Design review of a minibinder against a PIN domain-containing protein from Candidatus Uhrbacteria

Target sequence: MEENGKAFVVDASYVLAFLLPDEEREGAKDVFIRFIDHEIDFYSIPLLPFEVVNGLRMAIIRKRHDEQTTGKFLEDFLRLRIPLQEVSMEEVFAVSRAEGITVYDAAYLALARQRNAPLLSFDTHLRKFAVS

Starting binder sequence: KKKKKKKLKKLSKRERELYMERRRVALRVFVQWGKYLLKTGTVTEDSKKFLKRRAEYVLRAAEEYGDDLDEEMKELREVLKEIEEALQ

Predicted structure:
């Protein structure tokens, strides 16, 4: 069964699993190939770039990658141009309270629900809401 | 059941540039992943097979769309050759 233009919401953990060679998990690269090939769409929230950049900064601090290599990962992230969409703050607040998660995590889940789209995440607190 | 190769889409100039840049990223990601496997000595028949299959898919797509990504493609082919040699 084929669904052209099927959409997924991605969080920073999933994007980093694609970009960083030491973070490959559960076939994230396979799913990203479908996005690269325009078989599926990704969406995220405006927080995503901040969380991705913070993950890259932490990789430097933890000496997993040097600054030059990490700068290239940042360039690559920016070239992906994953569309960012606003989400209702009332809904984010409601989801955070209902699910017992931070508002930052809730924002991804709220967007996924708003778009009736599956969530892709490796974050500990989001995985139970995510598809594999 | 769909068996045919993906048909090339008719793309605007903006879409061609966007999708070419996304394929550039994918090529670079697979180069870095292959280099990581070599550096850490964790190349196995399984990891080679999975990397090769994924990388070749993106290489074929870049060729089919006529992307100006020769340097990225050359680098990936070199890494794939090194991966193959590491298991011999």
């Amino acid at each position: 069964m084929e669904e052209n233009g099927k959409a997924f919401v991605v969080d920073a953990s999933y994007v980093l699993a694609f970009l960083l060679p030491d973070e490959e998990r559960e076939g994230a690269k396979d799913v990203f190939i479908r996005f690269i090939d325009h078989e599926i769409d990704f969406y995220s929230i405006p927080l995503l770039p901040f969380e991705v950049v913070n993950g890259l900064r932490m990789a430097i601090i933890r000496k997993r990658h040097d600054e030059q290599t990490t700068g290239k990962f940042l360039e690559d992230f920016l070239r992906l141009r994953i569309p960012l969409q606003e989400v209702s703050m009332e809904e984010v607040f409601a989801v955070s309270r209902a699910e017992g998660i931070t508002v930052y995590d809730a924002a991804y889940l709220a967007l996924a629900r708003q778009r009736n789209a599956p969530l892709l995440s490796f974050d500990t607190h989001l995985r139970k809401f995510a598809v594999s | 059941k769909k068996k045919k190769k993906k048909k090339l889409k008719k793309l605007s100039k903006r879409e061609r540039e966007l999708y070419m840049e996304r394929r550039r990223v994918a090529l670079r990601v697979f180069v870095q992943w292959g280099k990581y496997l070599l550096k850490t000595g964790t190349v196995t028949e399984d990891s080679k097979k999975f990397l090769k299959r994924r990388a070749e898919y993106v290489l074929r797509a870049a060729e089919e769309y006529g992307d100006d990504l020769d340097e990225e493609m050359k680098e990936l082919r070199e890494v794939l050759k090194e991966i193959e040699e590491a298991l011999q």

All structures and all shifts in binding described here were predicted by computation, and none was checked by measurement.

1. The first round made four mutations in binder helix 2: R22→Y, R23→M, Q32→L and W33→Y. The predicted effect was strongly negative, and the starting design remained the baseline. Originally, binder R22 lay against target F35, I36 and L80 and hydrogen-bonded to the backbone of L80 and R81. Binder R23 touched target I36, Q32 touched target F73, and W33 covered target P21, E24 and K29. The variant could not be placed reliably on the target, so no single mutation could be blamed.

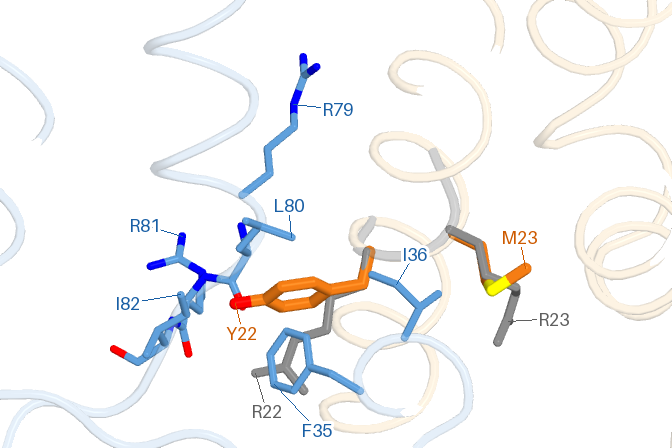
R22→Y and R23→M, overlaid on the earlier pose near target F35, I36, L80 and R81, with old side chains gray, new ones orange and target residues blue. Only one of the repeated predictions is pictured each time, with dashes for its possible hydrogen bonds; the text goes by what most predictions agree on, which may be fewer bonds.

2. W33→Y and Y36→F, both in helix 2, left predicted binding about level and were not kept. The smaller ring at binder position 33 still met target P21 and K29 but no longer reached E24. F36 rested on target P21 and D22 as the tyrosine had, suggesting that the hydroxyl contributed little.

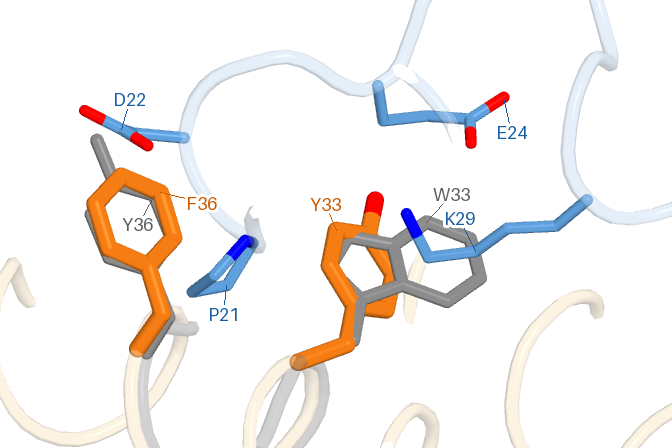
W33→Y and Y36→F beside target P21, D22, E24 and K29.

3. Combining K2→V, K9→Y, R22→M and W33→H gave a poorer predicted binder. Binder positions 2, in the N-terminal loop, and 9, in helix 1, made no lasting contact. M22 stayed against target F35 and I36, but methionine cannot donate the hydrogen bonds that arginine had made to the target backbone. H33 retained only target P21. Either loss could have mattered.

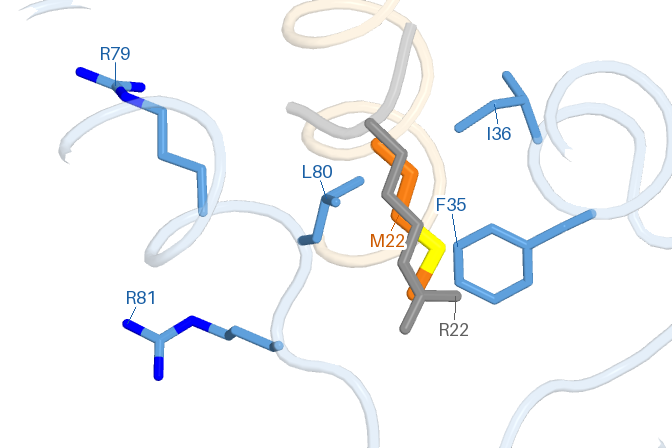
R22→M among target F35, I36, R79, L80 and R81.

4. This round joined K6→L and K9→A in helix 1 with R54→K and Y57→H in helix 3. The predicted effect was neutral, and the baseline stood. K54 preserved the salt bridge to target D30 and the contact with I33. H57 still hydrogen-bonded to target D37, although it left I33. Conserving both polar interactions probably explained the tolerance, since the helix 1 positions did not engage the target.

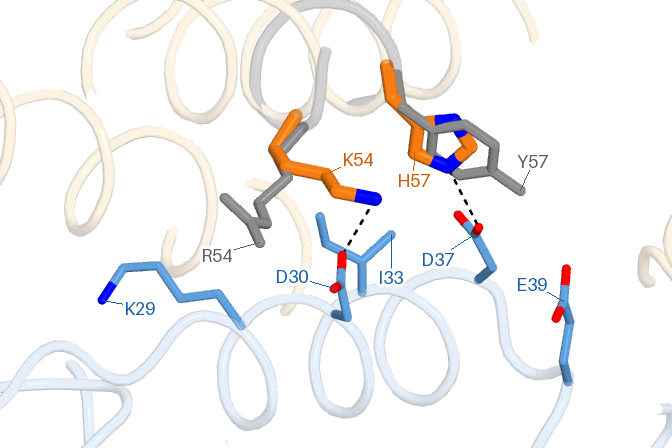
Y57→H and R54→K near target D30, I33 and D37.

5. K2→E in the N-terminal loop and R24→Q in helix 2 had a negative predicted effect. Binder R24 had lain against the like-charged target R79, and glutamine replaced that pairing with a hydrogen bond. Meanwhile, the salt bridge from binder E21 moved from target R79 to R81, and position 2 stayed out of contact. Relieving a repulsion would ordinarily help, so the contacts did not clearly explain the result.

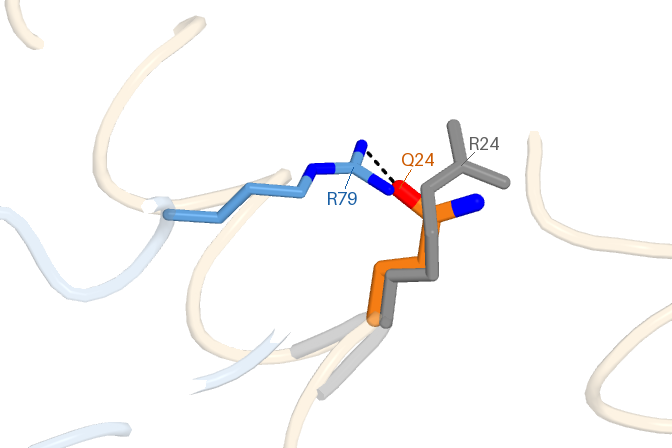
R24→Q next to target R79.

6. With R22→F and Y36→N in helix 2, the design was a much poorer predicted binder. F22 touched target F35 and L80 but lost I36 and both backbone hydrogen bonds. N36 kept target P21 and lost D22, while binder A26 also parted from target I36. A hydrophobic ring apparently could not replace arginine's polar tip, though the smaller residue at 36 may have shared the cost.

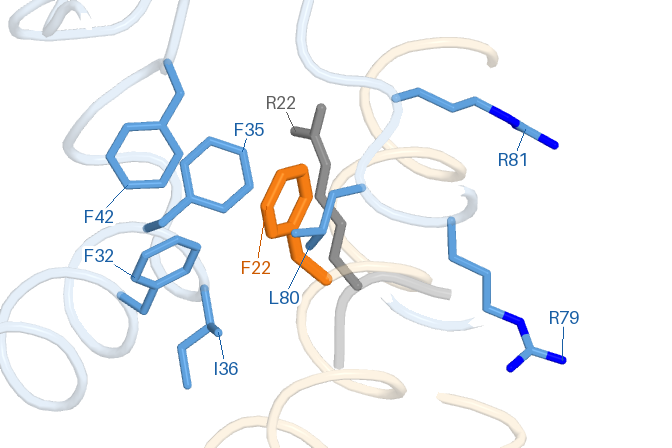
R22→F among target F32, F35, I36, L80 and R81.

7. K9→R in helix 1 and R22→Q in helix 2 gave a negative predicted effect. Q22 touched target I36 and L80 and bonded to the L80 backbone, but reached neither F35 nor the R81 backbone. Binder R23 and A26 lost target I36, and new polar contacts with target D37 and E39 did not compensate. Because position 9 remained outside the interface, losing R22 was the likely cause.

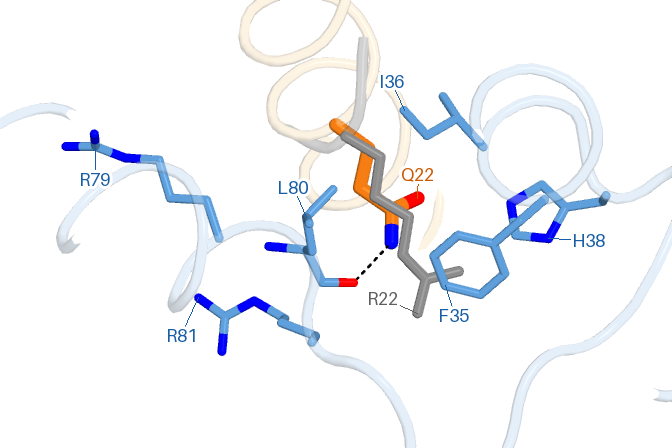
R22→Q beside target F35, I36, L80 and R81.

8. The helix 2 pair Y19→F and R22→K produced a far poorer predicted binder. F19 maintained the contact with target H38. K22 lay along target I36 and L80 without reaching F35 or making either backbone hydrogen bond, and binder R23 and A26 again lost target I36. Positive charge alone seemed insufficient at 22, where arginine's branched tip could bridge two backbone carbonyls.

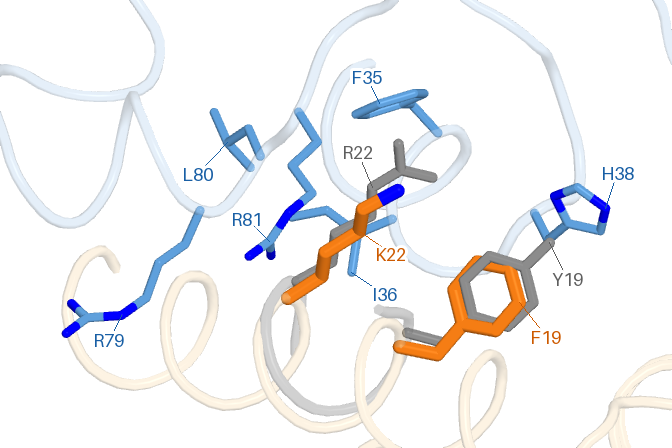
R22→K and Y19→F with target F35, I36, H38, L80 and R81.

9. For E21→P and Y36→F, both in helix 2, the predicted effect was negative. Binder P21 still touched target R79 but could not form the salt bridge, while F36 kept the tyrosine's partners. Binder R23 also lost target I36, and Y57 lost target I33. As Y36→F had been tolerated in round 2, suspicion fell on the proline, which removed a charge and may have strained the helix.

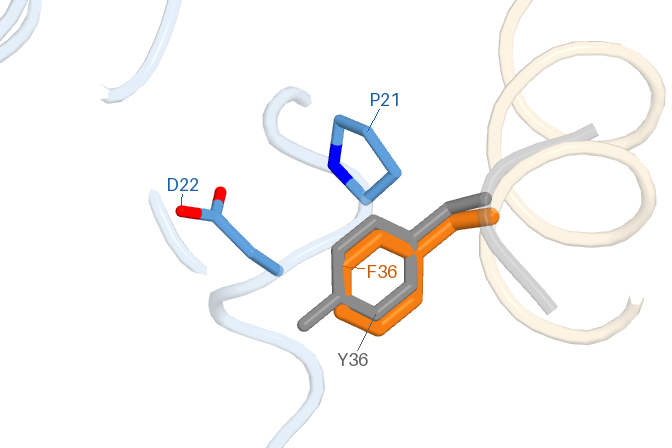
Y36→F against target P21 and D22.

10. K6→F in helix 1 came with R23→K, V25→L and Y36→L in helix 2, and the predicted effect was sharply negative. No dependable arrangement of the complex emerged. In the baseline, binder V25 was surrounded by target F18, D76, R79 and L80. Leucine may have crowded that site, but the other mutations could not be ruled out.

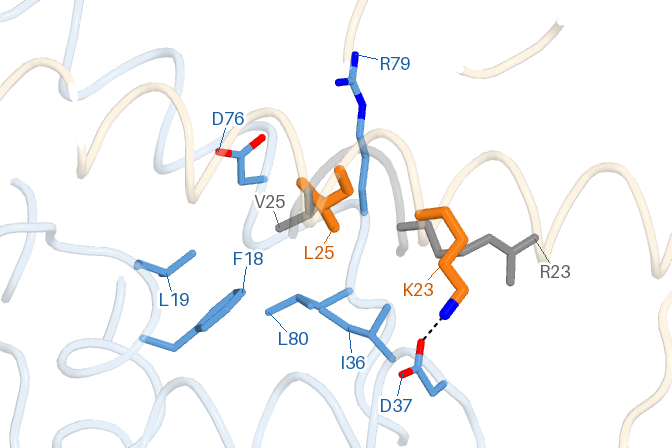
V25→L and R23→K near target F18, I36, D76, R79 and L80.

11. K2→I, K6→R, K9→E and Y36→F made no appreciable difference to predicted binding and were set aside. The three positions near the binder's N-terminus had no persistent contacts before or after, even with a charge reversal at 9. F36 held target P21 and D22 and added H65, again suggesting that either aromatic ring suited this site.

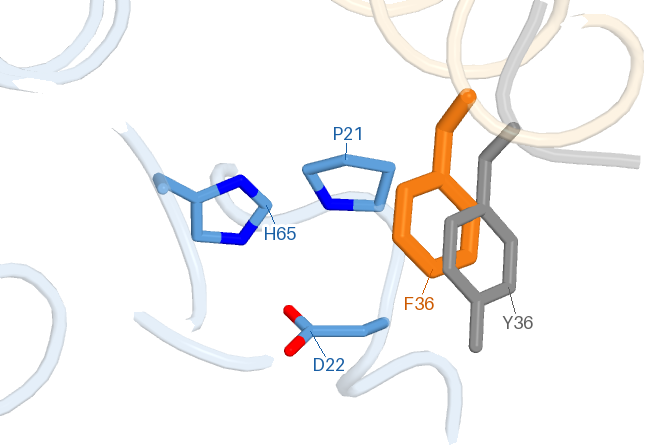
Y36→F with target P21, D22 and H65.

12. K2→R, Y19→P, R28→D and V58→M were together neutral in prediction, leaving the baseline unchanged. Binder R2 grazed target E3, and P19 still met target H38. In helix 2, D28 turned a salt bridge with target D76 into a pairing of like charges, while R23 and A26 lost target I36. In helix 3, M58 settled against target I33, which valine had scarcely reached. That gain may have offset the losses, or the salt bridge may have been worth little.

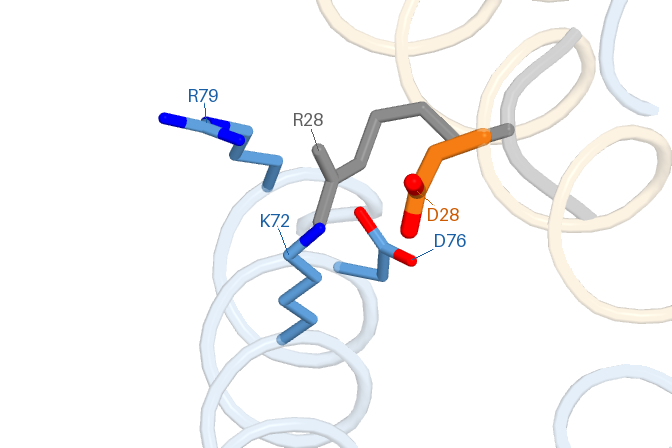
R28→D near target K72, D76 and R79.

13. R54→K and V58→L, both in helix 3, yielded a better predicted binder, which became the baseline. K54 kept the salt bridge to target D30 but released I33, against which the longer binder L58 now rested. Binder R23 also gained a salt bridge to target D37. Fuller hydrophobic cover of target I33 was a plausible reason, although neither mutation was tested alone.

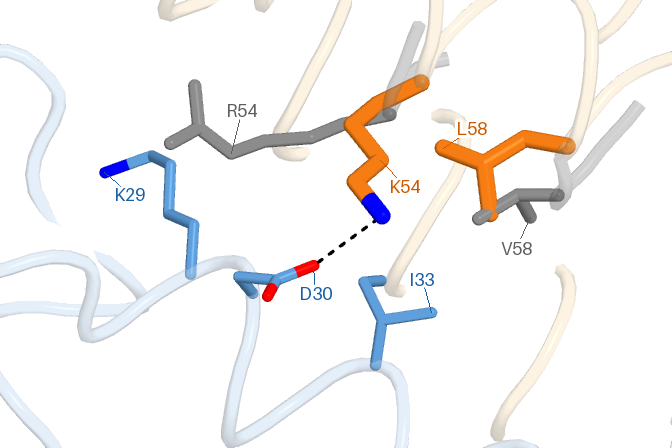
R54→K and V58→L beside target K29, D30 and I33.

14. E21→D and R22→Q in helix 2, with F50→L and L58→R in helix 3, had a strongly negative predicted effect. Q22 retained only a hydrogen bond to the target L80 backbone, and D21 formed its salt bridge with target R81 instead of R79. Binder position 50 left target D30 and merely brushed E26. R58 kept target I33 and added a salt bridge to D37. The decline matched earlier replacements of R22, though the other mutations may have deepened it.

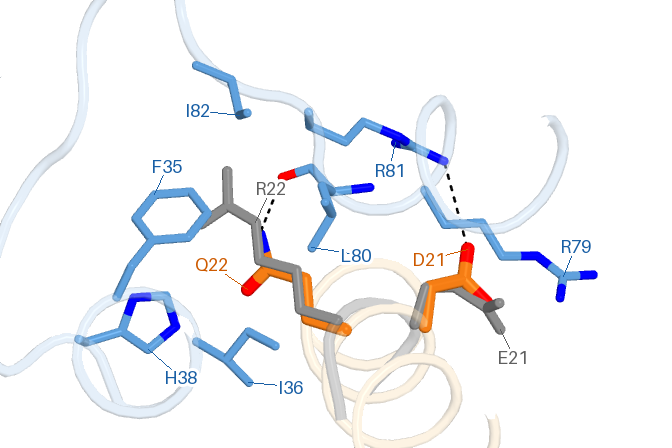
R22→Q and E21→D among target F35, I36, R79, L80 and R81.

15. The variant carrying K4→L, F30→Y, Q32→W and K54→Y was a poorer predicted binder. In helix 1, L4 lost target H38. In helix 2, Y30 kept target K29 and I33, and W32 spread across target P21, T69, K72 and F73, a patch that glutamine had only skimmed in this baseline. In helix 3, Y54 touched target D30 without the salt bridge. The lost interactions may have outweighed the added surface, but their separate effects remained unresolved.

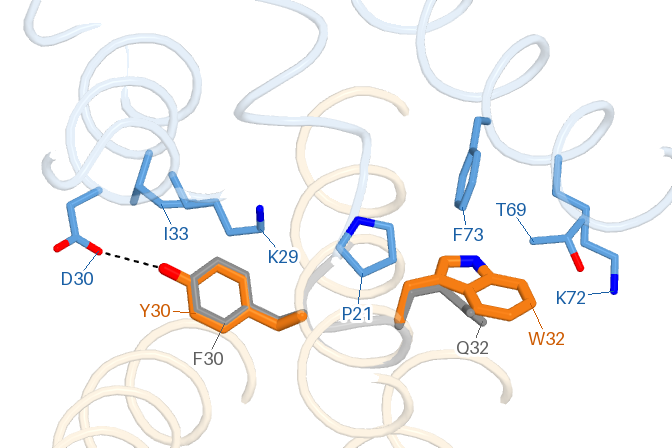
Q32→W and F30→Y with target P21, K29, I33, T69, K72 and F73.

16. K7→E, R22→E, R28→L and Y57→M, spread over all three helices, gave a much poorer predicted binder. Its position on the target was too uncertain to assign contacts. On chemical grounds, E22 could not donate arginine's hydrogen bonds to the target backbone, L28 could not form salt bridges with target E75 and D76, and M57 lacked the hydroxyl that had bonded to target D37. Any of these could have contributed.

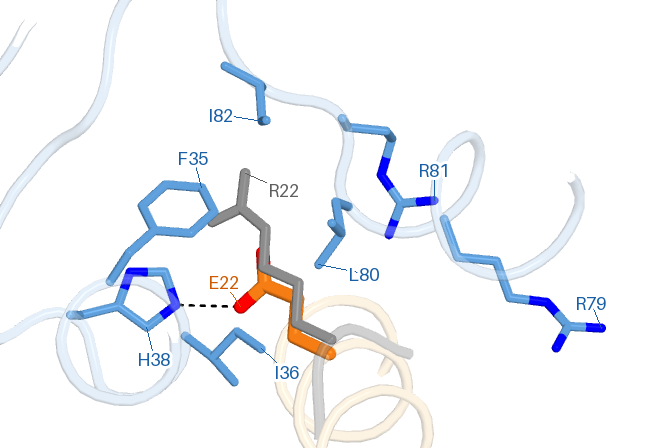
R22→E near target F35, I36, L80 and R81.

17. K4→M in helix 1 accompanied V25→A, A26→V and W33→Y in helix 2. The predicted effect was positive, and all four entered the baseline. A25 kept target D76, R79 and L80 but gave up F18, which binder V26 picked up alongside target I36. M4 touched target D37 as well as H38. Y33 kept target P21 and K29 and traded the E24 contact for a hydrogen bond to E26, while binder F50 shifted from target D30 to E26. Moving bulk from 25 to 26 may have improved the fit, but the gain belonged to the whole set.

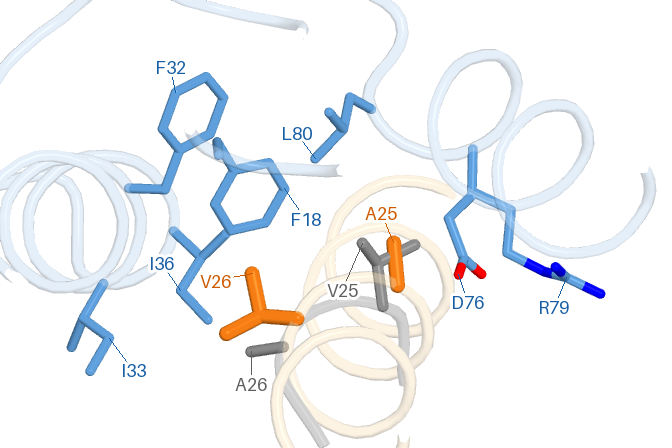
V25→A and A26→V among target F18, I36, D76, R79 and L80.

The best design was that of round 17, a far better predicted binder than the start, with a confidently modelled interface. It carried K4→M, V25→A, A26→V, W33→Y, R54→K and V58→L.

Final binder sequence: KKKMKKKLKKLSKRERELYMERRRAVLRVFVQYGKYLLKTGTVTEDSKKFLKRKAEYLLRAAEEYGDDLDEEMKELREVLKEIEEALQ

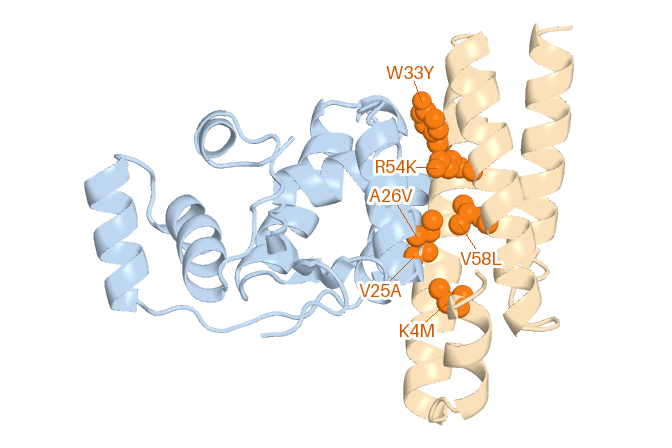
The whole final complex, with the target pale blue, the binder pale orange and side chains that differ from the start as orange spheres.

The predictions favored an interface carried by binder helix 2, with arginine at 22 lying against target F35 and L80 and bonding to the L80 and R81 backbone. Every variant that replaced it fared worse, though each also carried other mutations. Compact hydrophobic residues at binder 25, 26 and 29 suited the patch around target F18, I36 and L80. Aromatic rings at binder 30, 33 and 36 covered target I33, K29 and P21, with tyrosine or tryptophan accepted at 33 and tyrosine or phenylalanine at 36.

The favored design also placed binder L58 on target I33 and M4 by target H38. Its polar pairs joined binder K54 to target D30, R23 and Y57 to target D37, and E21 to target R79. The salt bridges from binder R28 appeared less important, and positions 2, 6 and 9 offered almost no contact. Above all, the predictions argued against replacing R22, even with lysine. More tentatively, since the evidence came from combined mutations, they disfavored proline at binder 21, glutamine at 24, leucine at 25, histidine at 33, a non-aromatic residue at 36 and loss of the positive charge at 54.